Side-chain replacements in a minibinder against an HPt domain protein

The target is an HPt domain-containing protein from Aliivibrio.

Target sequence: MINISILEEMFDGDKDILRQLFELYLEEHSTLSDTINEQYKNNKLPELFRTFHTLYGALSNLCEEDILPLIKAIEANAKNHETPPQHSIDSVIAELAKIKQQMTDYLND

Starting binder sequence: SKILRIAKKYARRFGDELAKRVIEKFEEGSSYEEIIEFIEEEAGDDDNVFYKVIVRLLRQALQ

In silico complex, binder last:
Amino acid sequence: MINISILEEMFDGDKDILRQLFELYLEEHSTLSDTINEQYKNNKLPELFRTFHTLYGALSNLCEEDILPLIKAIEANAKNHETPPQHSIDSVIAELAKIKQQMTDYLND
Amino acid sequence: SKILRIAKKYARRFGDELAKRVIEKFEEGSSYEEIIEFIEEEAGDDDNVFYKVIVRLLRQALQ
């Protein structure tokens, strides 16, 4: 999950800036879970590496606190031409849904 | 400026080298146009939404 309290402090409590951040994230990553599933099912390890490399940076910058080590492990698997475990992929997809819900709840507040 | 304060907090939190260089551009007196160009060159096709927000804020300030 992302730490909204830290993000609010970082942006001087400016809720409009934080809403813009979440809107841009949601637009940019609207098909992310579908992309991950397609890459994984088709064993596209170079693409999976690039997707997870980018995802690690995006979530780190949103003060994500729970799934970053697993994302790094999947990135390392793909970089080394190793298929990540299915349960690791499933865990990331589940956490992405929770993060999307955090942002959606913030935008509707 | 609020944009400078945000860049400083981000650089402190993440140790981000690009944010440190953005701060230097502000402190040197670079124009907002110059800072936007710098960020867009250095971020490239990075999907870091933080820098997309910073560029948006700078463009708004130019209006």

All structures and binding effects described here are computed predictions, not measurements.

Does Asp47→Glu/Lys52→Arg disrupt the binder's association with the target? In the starting design, our first baseline, loop residue Asp47 touches target Thr54 and lies near the like-charged Glu28, with which Lys52 on binder helix 4 forms a salt bridge. No, predicted association is essentially unaffected, and the baseline stays. Glu47 makes no lasting contact, while Arg52 keeps the bridge and touches target Leu24. Both replacements preserve charge, which may be why little changes.

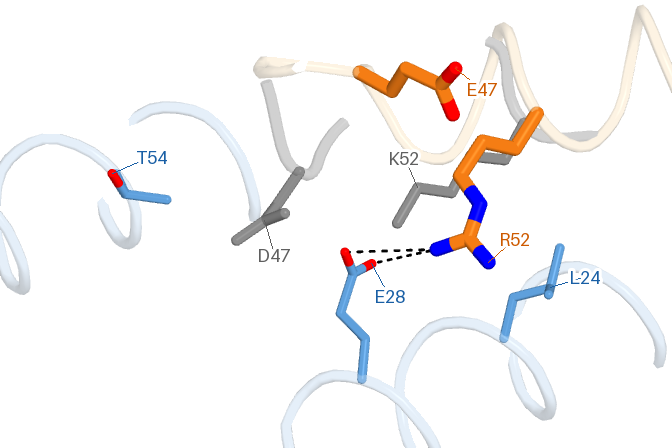
Asp47→Glu/Lys52→Arg, with old side chains in gray, new ones in orange, and target Leu24, Glu28 and Thr54 in blue. Each close-up shows one of several predicted models, with close polar atoms joined by dashes; the text counts only contacts that most of the models share.

Is Lys9→Arg likely to make the binder stickier? On helix 1, Lys9 forms salt bridges with target Glu9 and Asp12, hydrogen bonds to the Glu9 backbone and rests on Met10. No, predicted binding is about unchanged, so lysine stays. Arginine repeats these contacts except the Glu9 salt bridge, suggesting that either long, positive side chain serves.

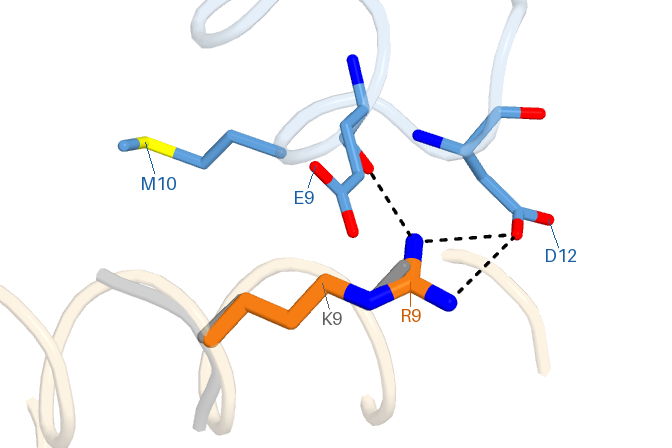
Lys9→Arg beside target Glu9, Met10 and Asp12.

Would you expect Val49→Leu to leave the target bound more firmly than the baseline does? Val49, on helix 4, sits against target Leu21, Leu24 and Tyr25. Yes, far more firmly in the prediction, and this variant becomes the baseline. Leu49 touches the same residues, but its longer side chain probably fills that hydrophobic patch better. Elsewhere, binder Lys2 now touches target Asp12 and binder Arg13 reaches target Cys63, while binder Asn48 loses its hydrogen bond to target Asn61.

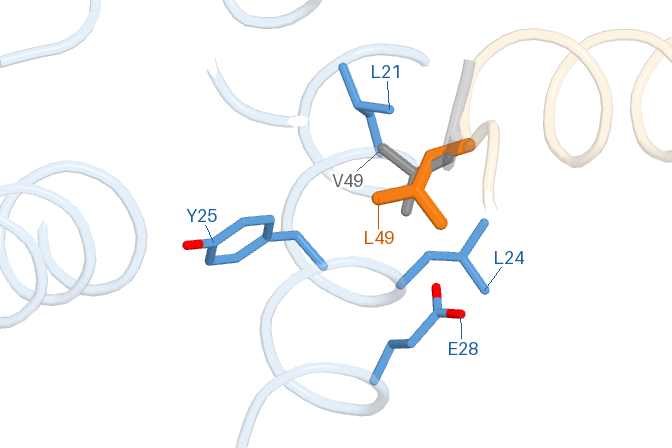
Val49→Leu beside target Leu21, Leu24, Tyr25 and Glu28.

Does Tyr10→Leu disrupt association? Tyr10, on helix 1, lies against target Met10 and Asn61 and hydrogen bonds to the latter. Yes, modelled association weakens, and the replacement is dropped. Leu10 has no steady partner, and the binder shifts, with its Arg5 trading target Asp12 for Asp14 and its Lys2 losing both. The ring or its hydrogen bond may help keep helix 1 in position.

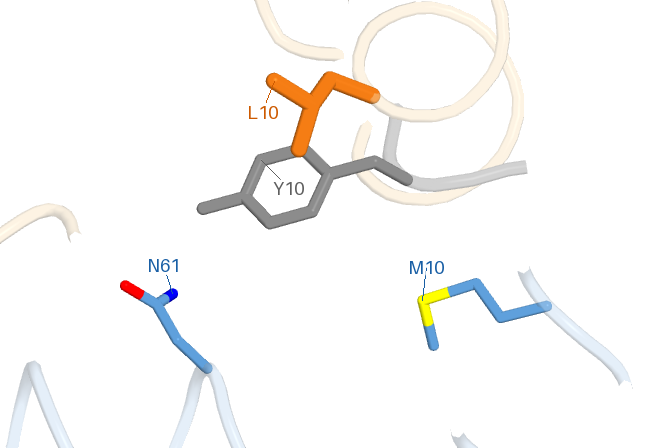
Tyr10→Leu beside target Met10 and Asn61.

Is Arg5→Glu/Tyr10→Phe/Asp47→Lys likely to make the binder stickier? Arg5, on helix 1, pairs with target Asp12, Tyr10 meets target Met10 and Asn61, and Asp47 sits near target Glu28. No, it is predicted to be far less sticky, and the baseline stands. Glu5 and Lys47 hold no steady contacts, Phe10 moves onto target Phe11, and binder Lys9 lets go of target Glu9. A negative charge facing this acidic stretch is a plausible cause, though the three effects cannot be separated.

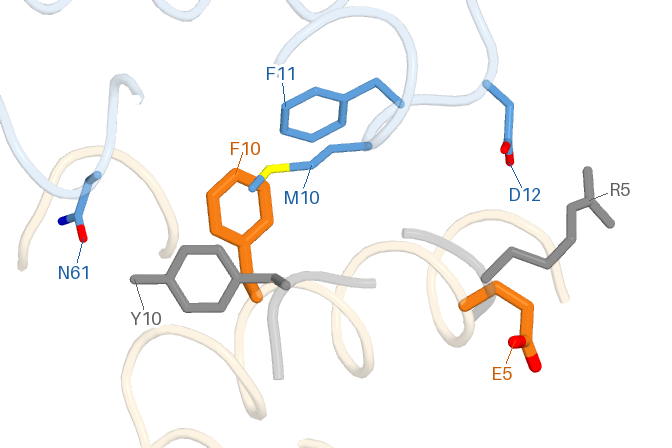
Arg5→Glu/Tyr10→Phe beside target Met10, Phe11, Asp12 and Asn61.

What do you think: does Phe14→Leu/Lys52→Arg leave the target more firmly bound? Phe14, on helix 1, covers target Met10, Ser60 and Asn61, and Lys52 pairs with target Glu28. No, the computed hold is far less firm, and neither replacement is kept. Leu14 only grazes target Ser60 and Asn61, whereas Arg52 keeps the salt bridge and adds packing. Since Arg52 is tolerated in the first variant, suspicion falls on the loss of the broad aromatic ring.

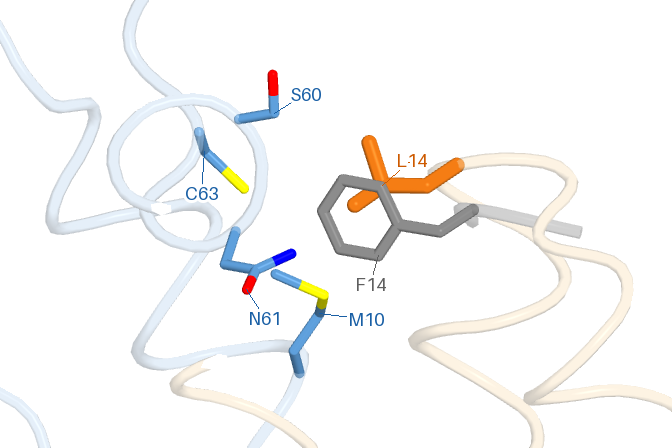
Phe14→Leu beside target Met10, Ser60, Asn61 and Cys63.

Does Ala7→Val/Val53→Leu disrupt association? Ala7, on helix 1, has no steady target contact, and Val53, on helix 4, touches only target Leu21. No, predicted association is greatly promoted, and both replacements enter the baseline. Leu53 spans target Phe11, Ile17, Gln20, Leu21 and Leu24, and binder Gln60 gains a hydrogen bond to target Gln20. Filling this largely hydrophobic pocket is the likely explanation, although Val7, still off the interface, could contribute indirectly.

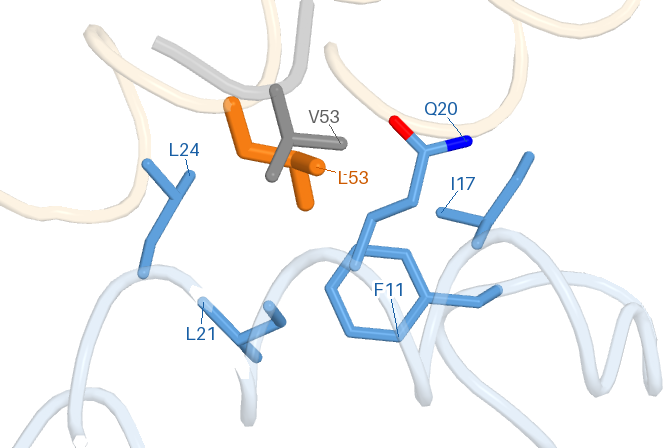
Val53→Leu beside target Phe11, Ile17, Gln20, Leu21 and Leu24.

Is Lys9→Arg likely to make this baseline stickier? Here Lys9 engages the target's Glu9 backbone, Met10 and Asp12. No, modelled binding is again about the same, and lysine remains. Arg9 keeps those interactions and adds packing against target Asp12, apparently to little effect.

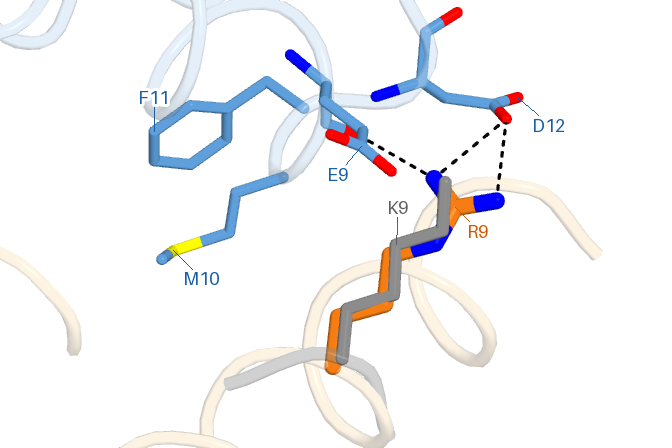
Lys9→Arg beside target Glu9, Met10, Phe11 and Asp12.

I'm curious about Arg13→Tyr/Lys52→Gln: is the target held more firmly? Arg13, on helix 1, leans on target Met10 and Cys63, while Lys52 bridges to target Glu28. No, it is predicted to be held about as firmly, so the baseline is unchanged. Tyr13 keeps both partners and adds target Ile6, while Gln52 gives up the bridge and merely brushes target Leu24. Either both replacements are neutral or their effects cancel.

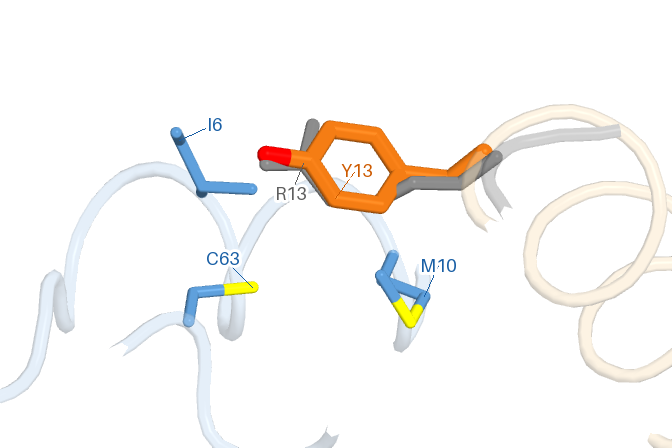
Arg13→Tyr beside target Ile6, Met10 and Cys63.

Does Lys52→Gln alone disrupt association? The lysine's partner is still target Glu28. No, computed association is essentially unaffected, and the baseline stays. Gln52 only skims target Leu24 and Glu28, so the salt bridge seems dispensable, perhaps because water competes for the charges. This also suggests that Tyr13 is roughly neutral.

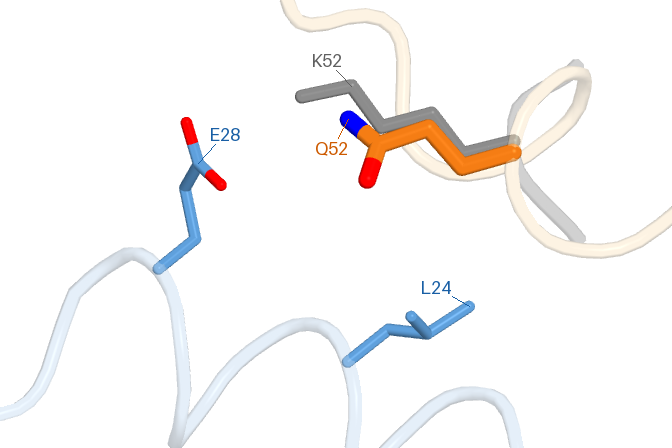
Lys52→Gln beside target Leu24 and Glu28.

Is Lys2→Arg/Ile6→Met/Leu53→Glu likely to make the binder stickier? On helix 1, Lys2 pairs with target Asp14 and Ile6 touches target Phe11, while Leu53 on helix 4 occupies the pocket around target Leu21. No, it is predicted to be far less sticky and is set aside. No reliable bound arrangement emerges, so there are no contacts to interpret. Burying the charge of Glu53 among hydrophobic residues would be costly, but the other replacements may share responsibility.

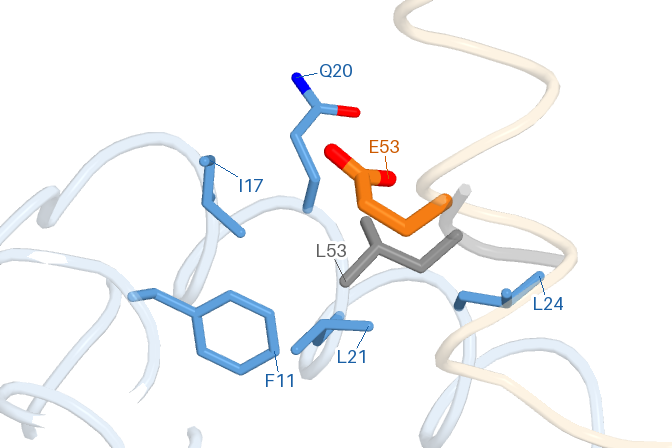
Leu53→Glu with target Phe11, Ile17, Gln20, Leu21 and Leu24.

Would you say Lys52→Asn/Leu53→Trp leaves the target more firmly bound? These helix 4 neighbors currently meet target Glu28 and the pocket around target Leu21, respectively. No, far less firmly by prediction, and the baseline holds. Asn52 makes only glancing contact. Trp53 still reaches the hydrophobic residues but loses target Gln20, while binder Leu57 and Gln60 part from target Ile17 and Gln20. Given how well position 52 tolerates glutamine, the likelier problem is that tryptophan is too bulky for helix 4 to sit closely.

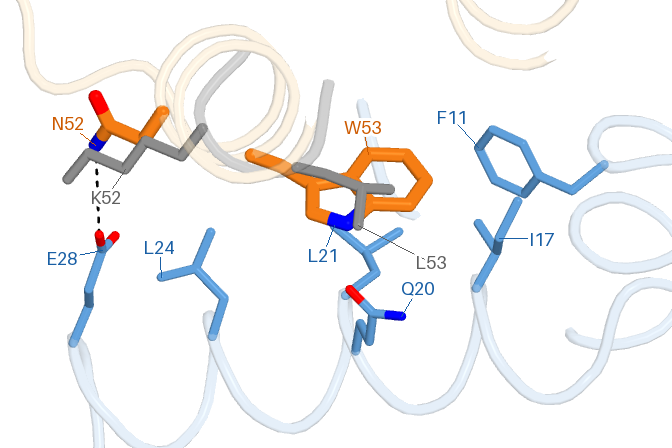
Lys52→Asn/Leu53→Trp beside target Phe11, Ile17, Gln20, Leu21, Leu24 and Glu28.

Does Lys9→Arg/Tyr10→His/Lys52→Val disrupt association? Lys9 engages target Glu9, Met10 and Asp12, Tyr10 hydrogen bonds to target Asn61, and Lys52 pairs with target Glu28. No, predicted association is promoted, and all three join the baseline. Arg9 keeps lysine's contacts, His10 lightly touches target Met10 and Asn61, and Val52 exchanges the salt bridge for packing against target Leu24. Arg9 alone is neutral, which points toward the other two or the combination. Valine may extend the hydrophobic face of helix 4, but the contacts do not settle the matter.

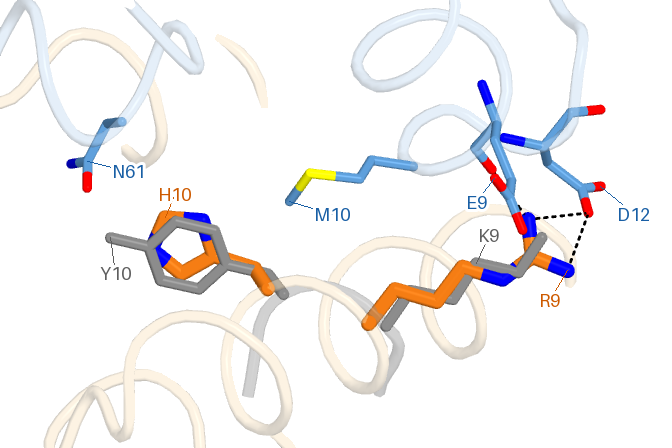
Lys9→Arg/Tyr10→His beside target Glu9, Met10, Asp12 and Asn61.

Is Phe14→Tyr/Leu53→Lys/Gln60→Met likely to make the binder stickier? Phe14 covers target Met10, Ser60 and Asn61, Leu53 fills its pocket, and Gln60, on helix 4, hydrogen bonds to target Gln20. No, expected binding is far weaker, and the variant is discarded. The binder cannot be placed on the target with any certainty. As with Glu53, a charge in the hydrophobic pocket is the leading suspect, though again it is not tested alone.

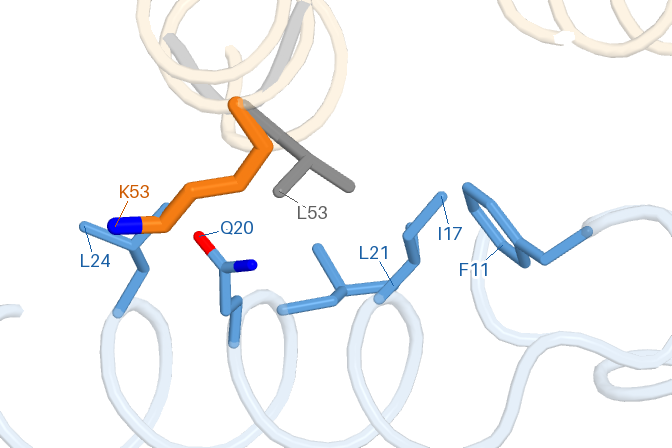
Leu53→Lys laid onto the earlier design's pose, with target Phe11, Ile17, Gln20, Leu21 and Leu24.

What is your guess for Ile6→Phe/Leu49→Lys: is the target bound more firmly? Ile6 touches target Phe11, and Leu49 now lies against target Leu24, Tyr25 and Glu28. No, the modelled grip is far less firm, and the baseline remains. Lys49 gains a salt bridge to target Glu28 but leaves Tyr25. Phe6 adds target Asp12 and Ile17, while binder Lys2 loses target Asp12 and Asp14. The new bridge probably cannot repay the lost hydrophobic packing, and the larger ring may also crowd helix 1.

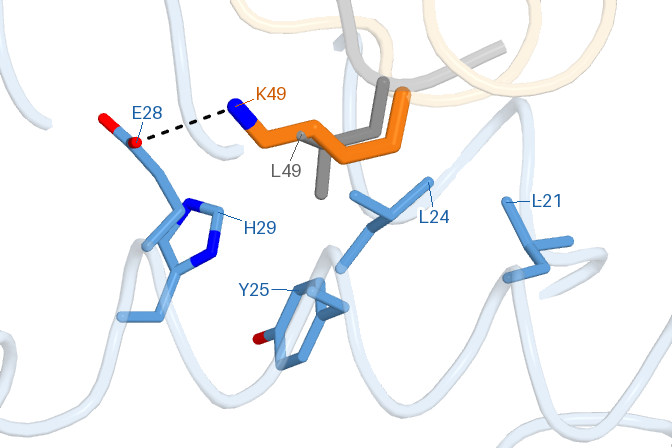
Leu49→Lys beside target Leu21, Leu24, Tyr25, Glu28 and His29.

Does Arg9→Ala/Leu57→Phe disrupt association? Arg9 engages the target's Glu9 backbone, Met10 and Asp12, and Leu57, on helix 4, touches target Ile17. Yes, predicted association is severely disrupted, and neither replacement is kept. Ala9 retains only target Met10, Phe57 still meets target Ile17, and binder Gln60 loses its hydrogen bond to target Gln20. Removing the polar interactions at position 9 probably matters, though extra bulk at 57 may too.

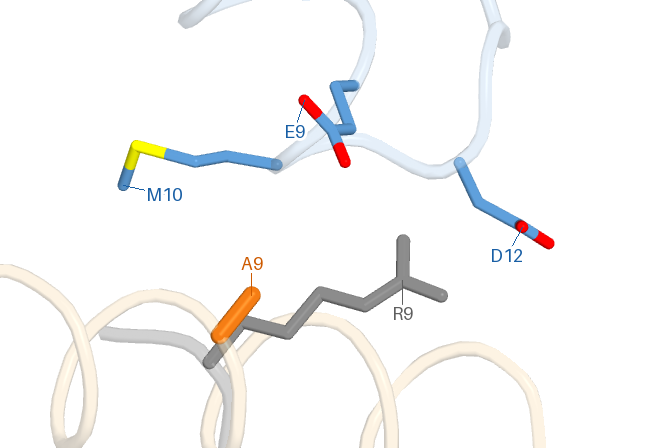
Arg9→Ala beside target Glu9, Met10 and Asp12.

The best design overall carries Ala7→Val/Lys9→Arg/Tyr10→His/Val49→Leu/Lys52→Val/Val53→Leu. It is predicted to bind far better than the starting design, with a confidently modelled interface.

Final binder sequence: SKILRIVKRHARRFGDELAKRVIEKFEEGSSYEEIIEFIEEEAGDDDNLFYVLIVRLLRQALQ

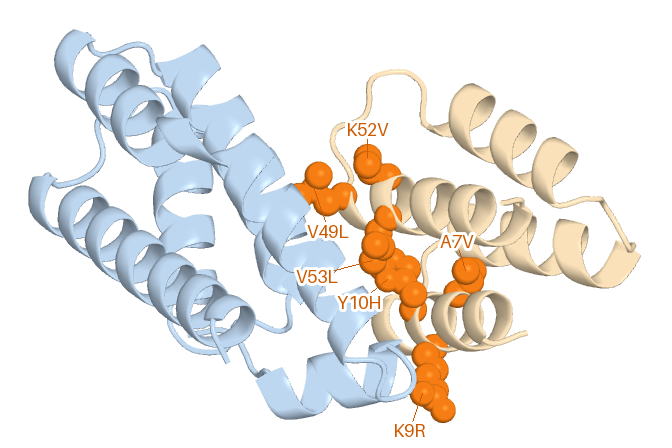
The final complex, with the target pale blue, the binder pale orange, and side chains that differ from the start as orange spheres.

What, then, does this target want from a binder? The predictions chiefly favor well-fitted hydrophobic side chains on helix 4: leucine at 49 against target Leu24 and Tyr25, and leucine at 53 among target Phe11, Ile17, Leu21 and Leu24. Only Leu49 shows its benefit in isolation. Around them, binder Phe50 and Leu57 meet target Phe11 and Ile17, and binder Arg56 and Gln60 hydrogen bond to target Gln20. Position 52 needs no salt bridge and accepts valine.

On helix 1, the predictions favor positive side chains at 2, 5 and 9 facing target Asp12 and Asp14, isoleucine at 6 against target Phe11, and phenylalanine at 14 over target Met10, Ser60 and Asn61. Binder position 13 accepts arginine or tyrosine, and the favored designs have tyrosine or histidine at 10, where leucine weakens predicted binding. With the caution that the evidence comes from combined replacements, they also argue against a charge at 49 or 53, tryptophan at 53, an acid at 5, and smaller side chains at 9 or 14.